# A nanobody against a HigA2-like helix-turn-helix protein

The nanobody covered a patch of a HigA2-like helix-turn-helix domain-containing protein made up of the end of one helix, the following loop and nearby helical surface. All structures and binding effects described here were predicted by computation, and none was measured.

Target sequence: MSTARATATADQLDPPRSSPDLEVRELEKRTRLMRIITRLIAVSDLGSREIARRAGLPVQKISDLLAGRLEHLGVDELHALRRTLELEAP

Starting nanobody: DVQLQASGGGSVQAGGSLRLSCVASQNILIFISTGWYRQVPGSQRERVALITAVGIIYAGSVEGRFTISRDNAKNSIYLQMNNLKPEDSAVYYCRARQFGQYWGQGTQVTVSS

Computed backbone of the complex, before any changes:
Amino acid sequence: MSTARATATADQLDPPRSSPDLEVRELEKRTRLMRIITRLIAVSDLGSREIARRAGLPVQKISDLLAGRLEHLGVDELHALRRTLELEAP
Amino acid sequence: DVQLQASGGGSVQAGGSLRLSCVASQNILIFISTGWYRQVPGSQRERVALITAVGIIYAGSVEGRFTISRDNAKNSIYLQMNNLKPEDSAVYYCRARQFGQYWGQGTQVTVSS
């Protein structure tokens, strides 16, 4: 969802904590990471439990990723998964 | 619970061809990758060919000689192996990947010089 939060013209009001454009950019970043990680899992020789163990994450995070449940996956968790899979050696 | 049944191995002379088949017990479209690995005694399994959502991947040593394909109606994955070399001798395994990994029984390919 693309939303822009209008800033009130009276700047004395509480500033917004975040903007809708930042939330959209964050979601796009997570989606790109999810697609990269799914490709890496597809070619990996490691089982999902071992991937999770090496990334320091609960195994449910692999299931969430493959199901597209991005709301259960933080950017730091996605980076940990990507790093784990890219450092995998035979 | 997915079962994979591989077949089509055998003995051929160098330059020959073989076609491996792998039949899955479930619809193969549910997997994020399907394909073939091979293993010689004392070595790790090596990836030979995979079909993934982003394309087909071949090991460099087989590119141009092997062709992976699938038939969704038959829940089958195939590996056409042409211009076989003695270095291609191995046990070949099919693999399907989703959350879990599923492996078929191996089928032996032996290429004599």
């Amino acid at each position: 969802m693309s939303t822009a939060r209008a800033t009130a013209t009276a700047d004395q009001l509480d500033p917004p904590r975040s903007s809708p454009d930042l939330e959209v950019r964050e979601l796009e970043k997570r989606t790109r990471l999810m697609r990269i990680i799914t490709r890496l899992i597809a070619v990996s020789d490691l089982g999902s439990r071992e991937i999770a163990r090496r990334a320091g994450l609960p195994v449910q995070k692999i299931s969430d990723l493959l199901a597209g449940r991005l709301e259960h996956l933080g950017v730091d968790e996605l980076h940990a998964l990507r790093r784990t899979l890219e450092l995998e050696a035979p | 619970d997915v079962q994979l049944q591989a077949s089509g191995g055998g003995s051929v002379q160098a330059g020959g061809s073989l076609r491996l088949s792998c039949v899955a017990s479930q619809n193969i479209l549910i997997f994020i990758s399907t394909g073939w690995y091979r293993q010689v005694p004392g070595s790790q399994r090596e990836r030979v060919a995979l079909i993934t959502a982003v394309g087909i991947i071949y090991a460099g040593s087989v590119e141009g000689r092997f062709t992976i394909s699938r038939d969704n109606a038959k829940n089958s994955i195939y590996l056409q192996m042409n211009n076989l070399k003695p270095e291609d001798s191995a046990v070949y395994y099919c693999r399907a990947r989703q959350f879990g990994q599923y492996w078929g029984q191996g089928t032996q390919v032996t290429v004599s010089s």

Residues are numbered sequentially along each chain, not by an antibody scheme. Each candidate was made from, and compared with, the best design so far, called the incumbent.

## CDR3 and the target loop

R97K was predicted to be beneficial and became the incumbent. In CDR3, Arg97 had hydrogen-bonded to the target's Ser48 and Leu46 backbone. Lys97 kept the Leu46 bond, added one to the Ser44 backbone and lay against Ile41 and Ala42. Its compact ammonium group may suit the carbonyls exposed at this helix end, although contacts elsewhere also shifted.

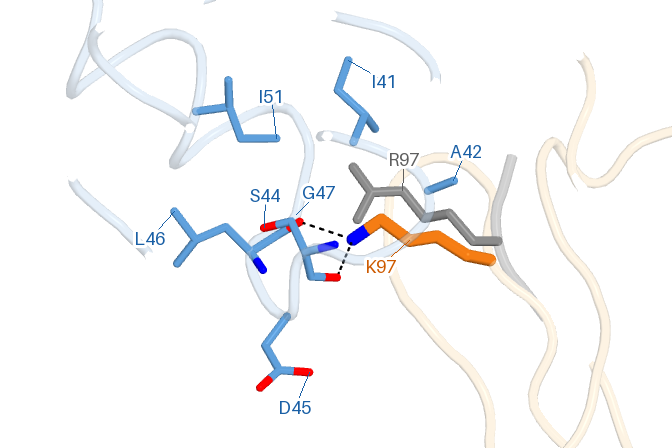
R97K near target Ile41, Ser44 and Leu46, with the old side chain gray, the new one orange and target residues blue. Throughout, dashed lines are the polar contacts of just the one model drawn; the description keeps to bonds found in a majority of the models.

With G55E, Q98G and G100D, the modelled interface improved greatly, and all three were carried forward. None of these positions, one in CDR2 and two in CDR3, did more than graze the target before or after. However, binder Lys97 gained a hydrogen bond to the target's Ile41 backbone, and the backbone of binder Phe99 regained one to target Ser48. CDR3 may have settled better, but no single mutation could be credited.

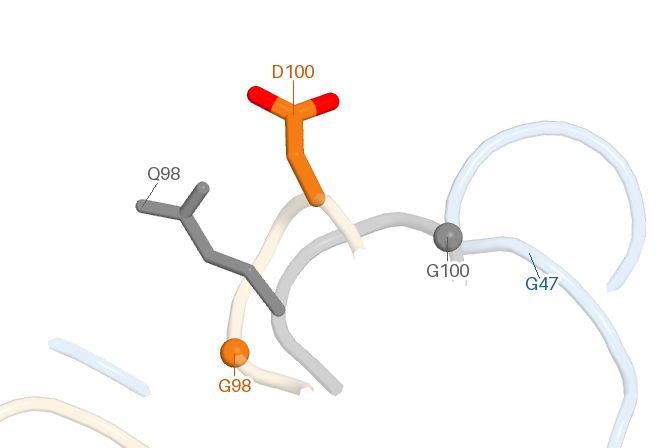
Q98G and G100D beside target Gly47.

## CDR1, CDR2 and the helix face

F31M, T34M and I57F were together predicted to be neutral, leaving the incumbent in place. Neither CDR1 position engaged the target steadily, while Phe57 in CDR2 simply took over isoleucine's contact with target Val43.

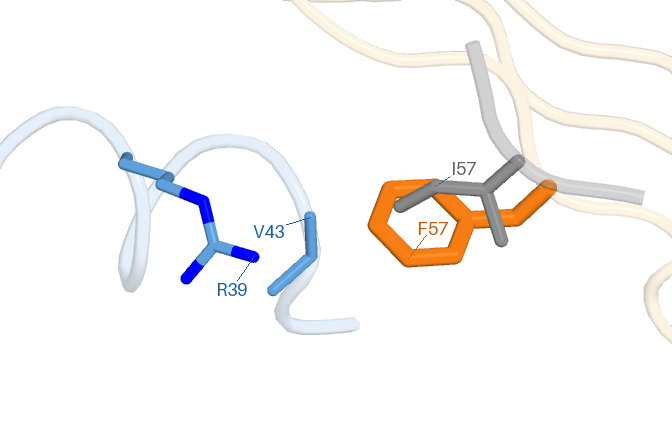
I57F with target Arg39 and Val43.

The modelled interface deteriorated with T52M, I57W and Q101H. Binder Met52 still met target Ala42 and His101 remained peripheral, but Trp57 gave up the packing against target Val43. Binder Phe99 also lost target Ile62. Tryptophan may have been too bulky where isoleucine and phenylalanine both fitted.

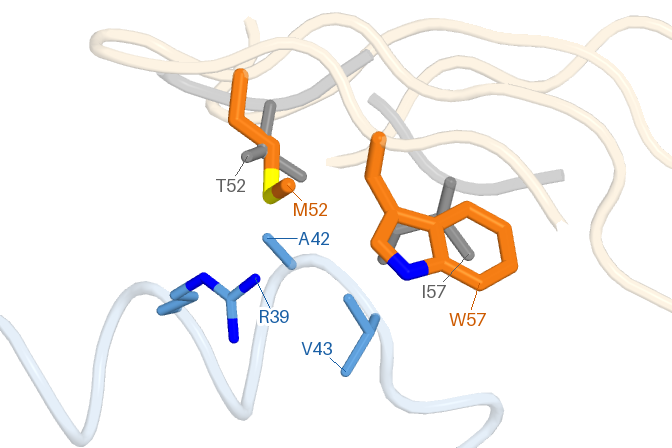
T52M and I57W with target Arg39, Ala42 and Val43.

I32L, L50N and G98R were predicted to be strongly deleterious. Ile32 in CDR1 had nestled among target Thr38, Ile41, Ala42 and Leu66, whereas leucine reached only the last two. Polar Asn50 in CDR2 scarcely met target Val43, which leucine had covered, and Arg98 stayed marginal. Thinner hydrophobic packing was the likely cost.

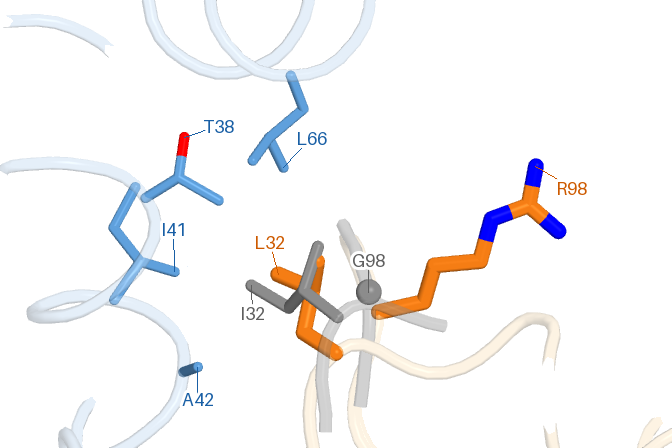
I32L and G98R with target Thr38, Ile41, Ala42 and Leu66.

A candidate carrying L50Y, V54P and R95S was predicted to be deleterious. Binder Tyr50 retained target Val43, but Pro54 no longer rested on target Arg39. In CDR3, Arg95 had formed a salt bridge with target Asp45 and a hydrogen bond to the Ala42 backbone, and short, uncharged serine supplied neither.

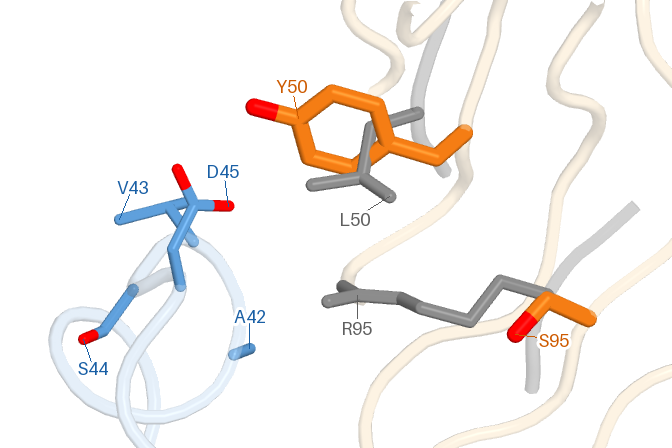
L50Y and R95S with target Ala42 through Asp45.

Combining I32M, L50E and F99H made the modelled interface deteriorate sharply. The nanobody could not be placed reliably, so its new contacts were unknown. The mutations replaced three hydrophobic contact residues, including Phe99, whose ring had lain against target Ser48, Val59, Ile62, Ser63 and Leu66.

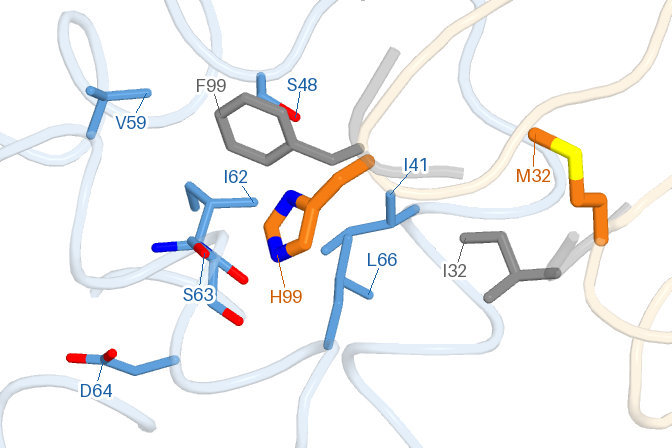
F99H and I32M laid onto the earlier design's pose, near target Ile41, Val59, Ile62 and Leu66.

V54E alone was predicted to be neutral and was not kept. This CDR2 position exchanged packing against target Arg39 for a salt bridge with Arg35, apparently an even trade.

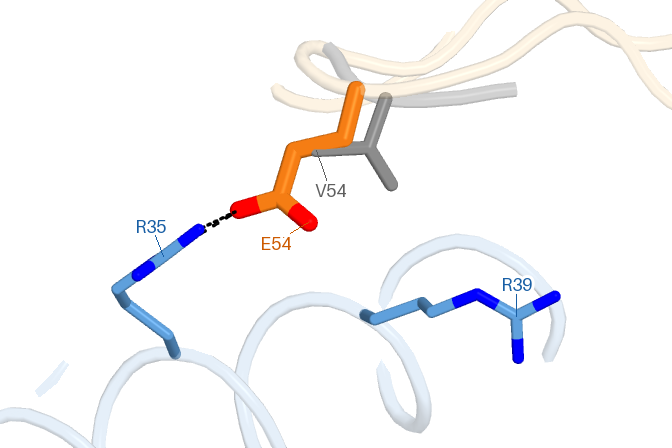
V54E with target Arg35 and Arg39.

For I32L, S33Y and R95K, the prediction was strongly deleterious, and no dependable binding pose emerged. Ser33 in CDR1 had sat against target Ala42 and hydrogen-bonded to its backbone. Tyrosine probably crowded that spot, though the other mutations could have contributed.

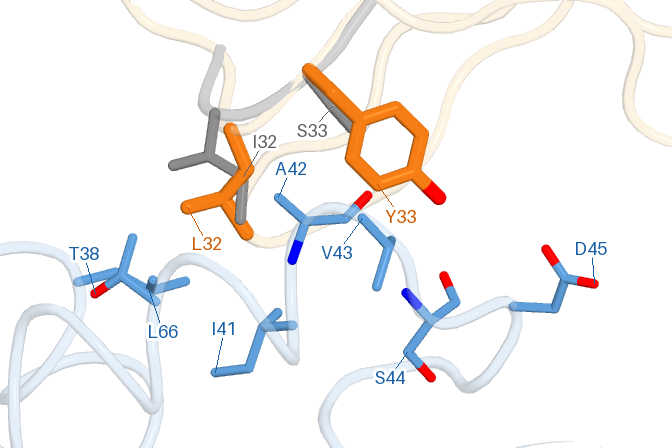
I32L and S33Y laid onto the earlier design's pose, near target Thr38, Ile41 and Ala42.

S33E by itself was also predicted to be strongly deleterious, again leaving the pose uncertain. This isolated binder position 33 as sensitive. A long, negative side chain plausibly could not replace a small hydroxyl so close to the target's Ala42 backbone.

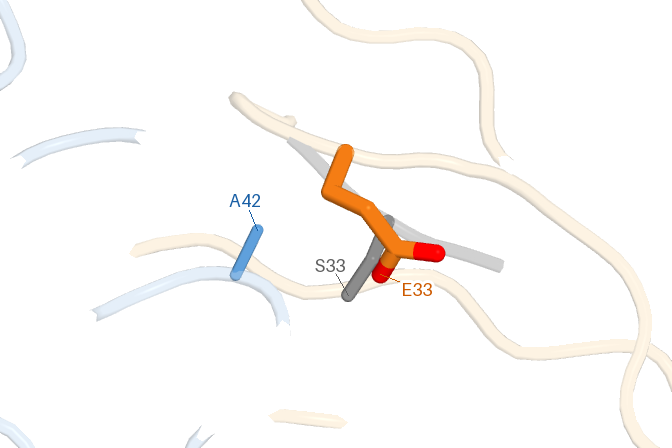
S33E beside target Ala42.

## The CDR3 tip and neighbouring loops

The modelled interface deteriorated greatly with F99N. Binder Asn99 preserved the backbone hydrogen bond to target Ser48 but packed only against Ser63, abandoning Val59, Ile62 and Leu66. The ring's value therefore seemed to lie in covering this nonpolar patch.

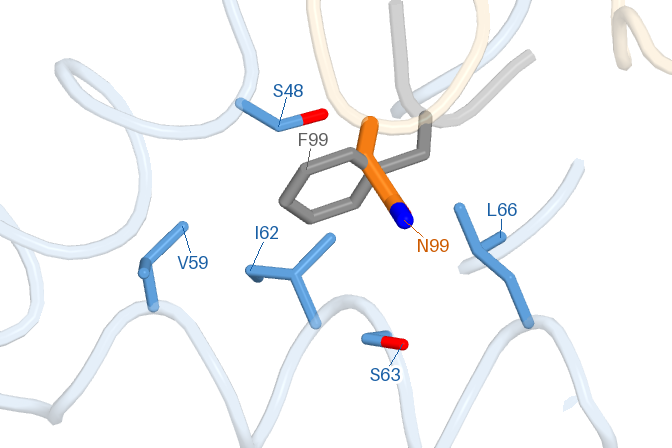
F99N with target Ser48, Val59, Ile62, Ser63 and Leu66.

I32V, S33G and F99L were jointly predicted to be deleterious. Each binder residue became smaller: Val32 lost target Ile41, Gly33 lost the hydrogen bond to target Ala42, and Leu99 lost target Val59. Leucine kept most of the ring's other contacts, which may explain why the setback was milder than with asparagine.

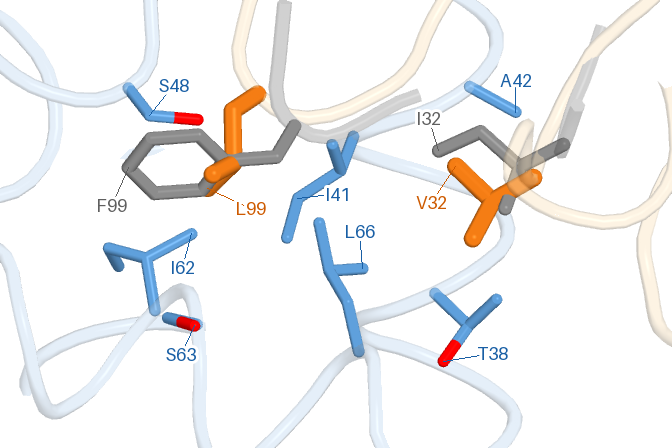
F99L and I32V with target Thr38, Ile41, Ser48, Ile62 and Leu66.

Under I32W, V54W and R95M, the modelled interface deteriorated severely and the pose shifted. Binder Trp54 found target Arg35 and Thr38, but Trp32 and Met95 held no lasting contact, and binder Ser33 lost its hydrogen bond to target Ala42. The site that had housed Ile32 may have been too tight for an indole ring.

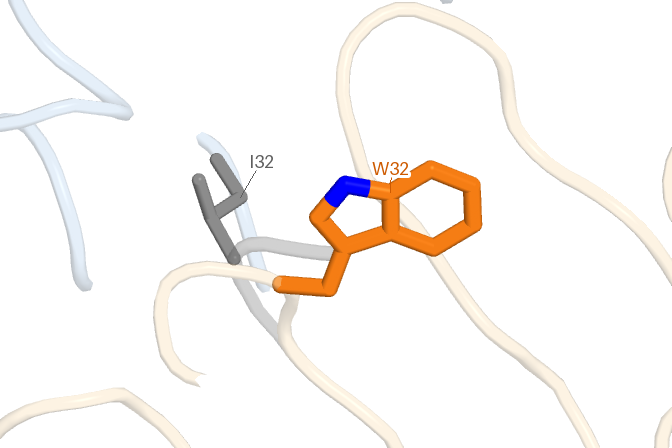
I32W with the old binder laid onto the new pose and no target residue near enough to draw.

S33N, V54E and I56T were predicted to be strongly deleterious. Binder Asn33 reproduced serine's interactions with target Ala42, Glu54 only brushed target Arg39, and position 56 stayed out of steady contact. These contacts did not explain so large a loss.

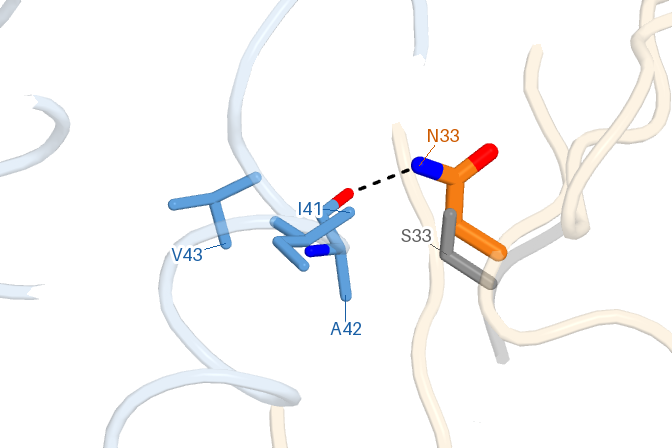
S33N with target Ile41, Ala42 and Val43.

Mutating CDR3 with K97L, G98R and F99M caused a large deterioration of the modelled interface. Leucine could not donate lysine's hydrogen bonds to the target backbone at Ile41, Ser44 and Leu46, and Met99 lost target Ser63 and Leu66. New backbone hydrogen bonds and a salt bridge from binder Asp100 to target Arg49 evidently did not compensate.

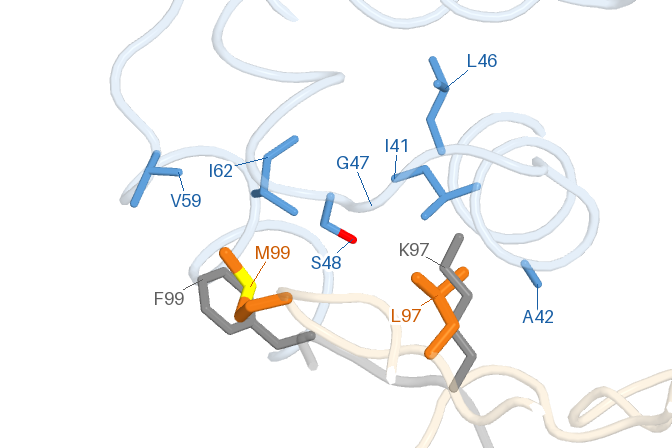
F99M and K97L with target Ile41, Leu46, Ser48, Val59 and Ile62.

## CDR2 around target Val43

I57V was predicted to be neutral, so the incumbent stood. The shorter side chain nearly lost touch with target Val43, suggesting that isoleucine's contact there had contributed little.

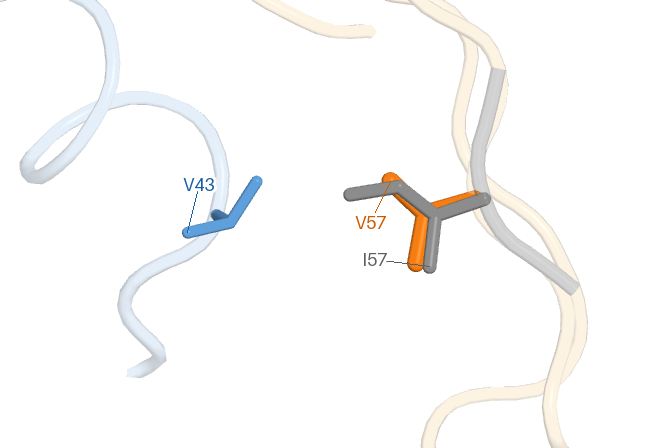
I57V beside target Val43.

With T34M, V54E and I57F, the modelled interface improved, and this candidate became the incumbent. Binder Phe57 maintained the packing against target Val43, while Met34 and Glu54 made no persistent contact. Framework Arg47 gained a salt bridge with target Asp45, but that bridge had also appeared in neutral and deleterious candidates. Each mutation had featured in a neutral candidate, so the gain seemed to depend on the combination, for reasons the contacts left unclear.

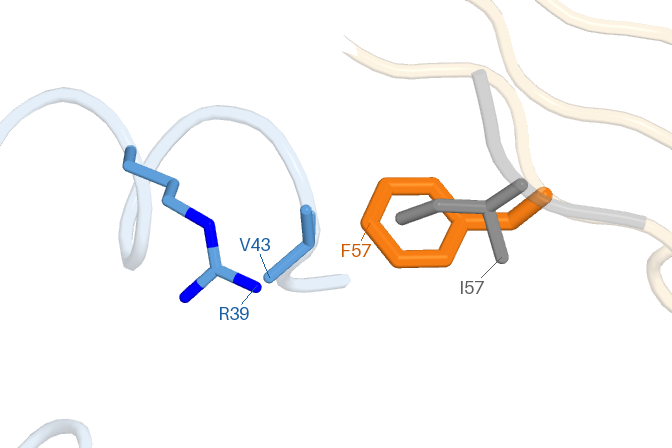
I57F alongside target Arg39 and Val43.

L50I was predicted to be deleterious and was discarded. Both isomers packed against target Val43, but binder Arg95 traded its salt bridge with target Asp45 for hydrogen bonds to the Ala42 and Ser44 backbone. Isoleucine's branching near the main chain may have altered how the nanobody sat.

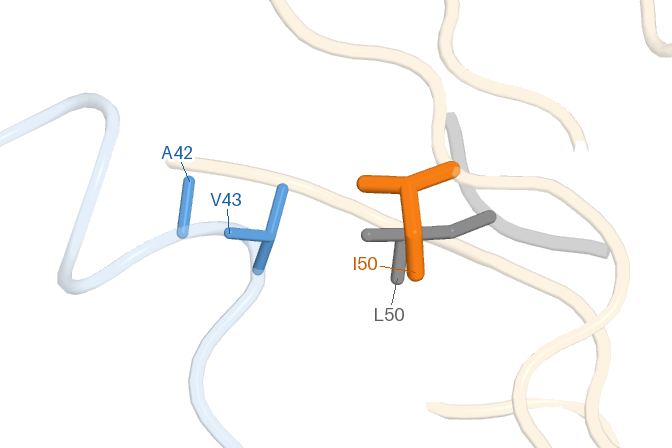
L50I with target Ala42 and Val43.

## The whole interface

The best design carried T34M, V54E, G55E, I57F, R97K, Q98G and G100D. Its interface was confidently modelled and greatly improved over the start.

Final nanobody: DVQLQASGGGSVQAGGSLRLSCVASQNILIFISMGWYRQVPGSQRERVALITAEEIFYAGSVEGRFTISRDNAKNSIYLQMNNLKPEDSAVYYCRAKGFDQYWGQGTQVTVSS

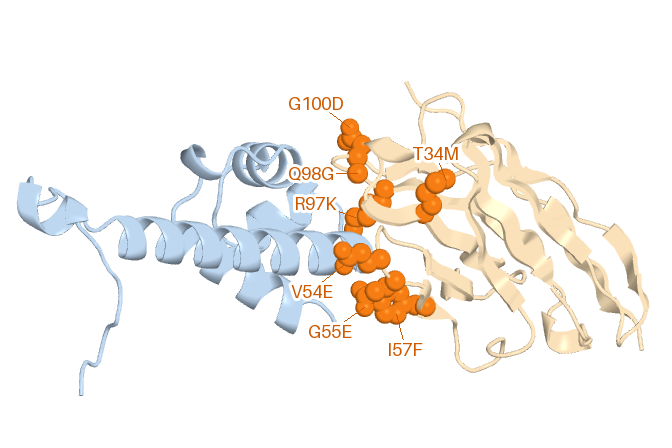
The final complex, with the target pale blue, the binder pale orange and side chains that differ from the start as orange spheres.

The predictions favored a binder that offered hydrogen bonds to the target's helix end and covered the nonpolar surface around it. Single mutations gave the clearest support for lysine at 97, bonding to the target backbone at Ile41, Ser44 and Leu46, and phenylalanine at 99, over target Val59 and Ile62. They also supported a small serine at 33 against target Ala42 and leucine at 50 against target Val43.

Binder Ile32, beside target Ile41 and Leu66, and Arg95, paired with target Asp45, also appeared worth keeping, although neither was mutated alone. In the final model, framework Tyr37 and Arg47 engaged Asp45 as well, and binder Glu55 paired with target Arg39. Binder positions 54 and 57 tolerated some variety.

The predictions disfavored glutamate at 33, a small polar residue at 99 and even isoleucine at 50. They also went against combinations that put bulky aromatics at 32 or 33 or removed the positive charge at 95 or 97.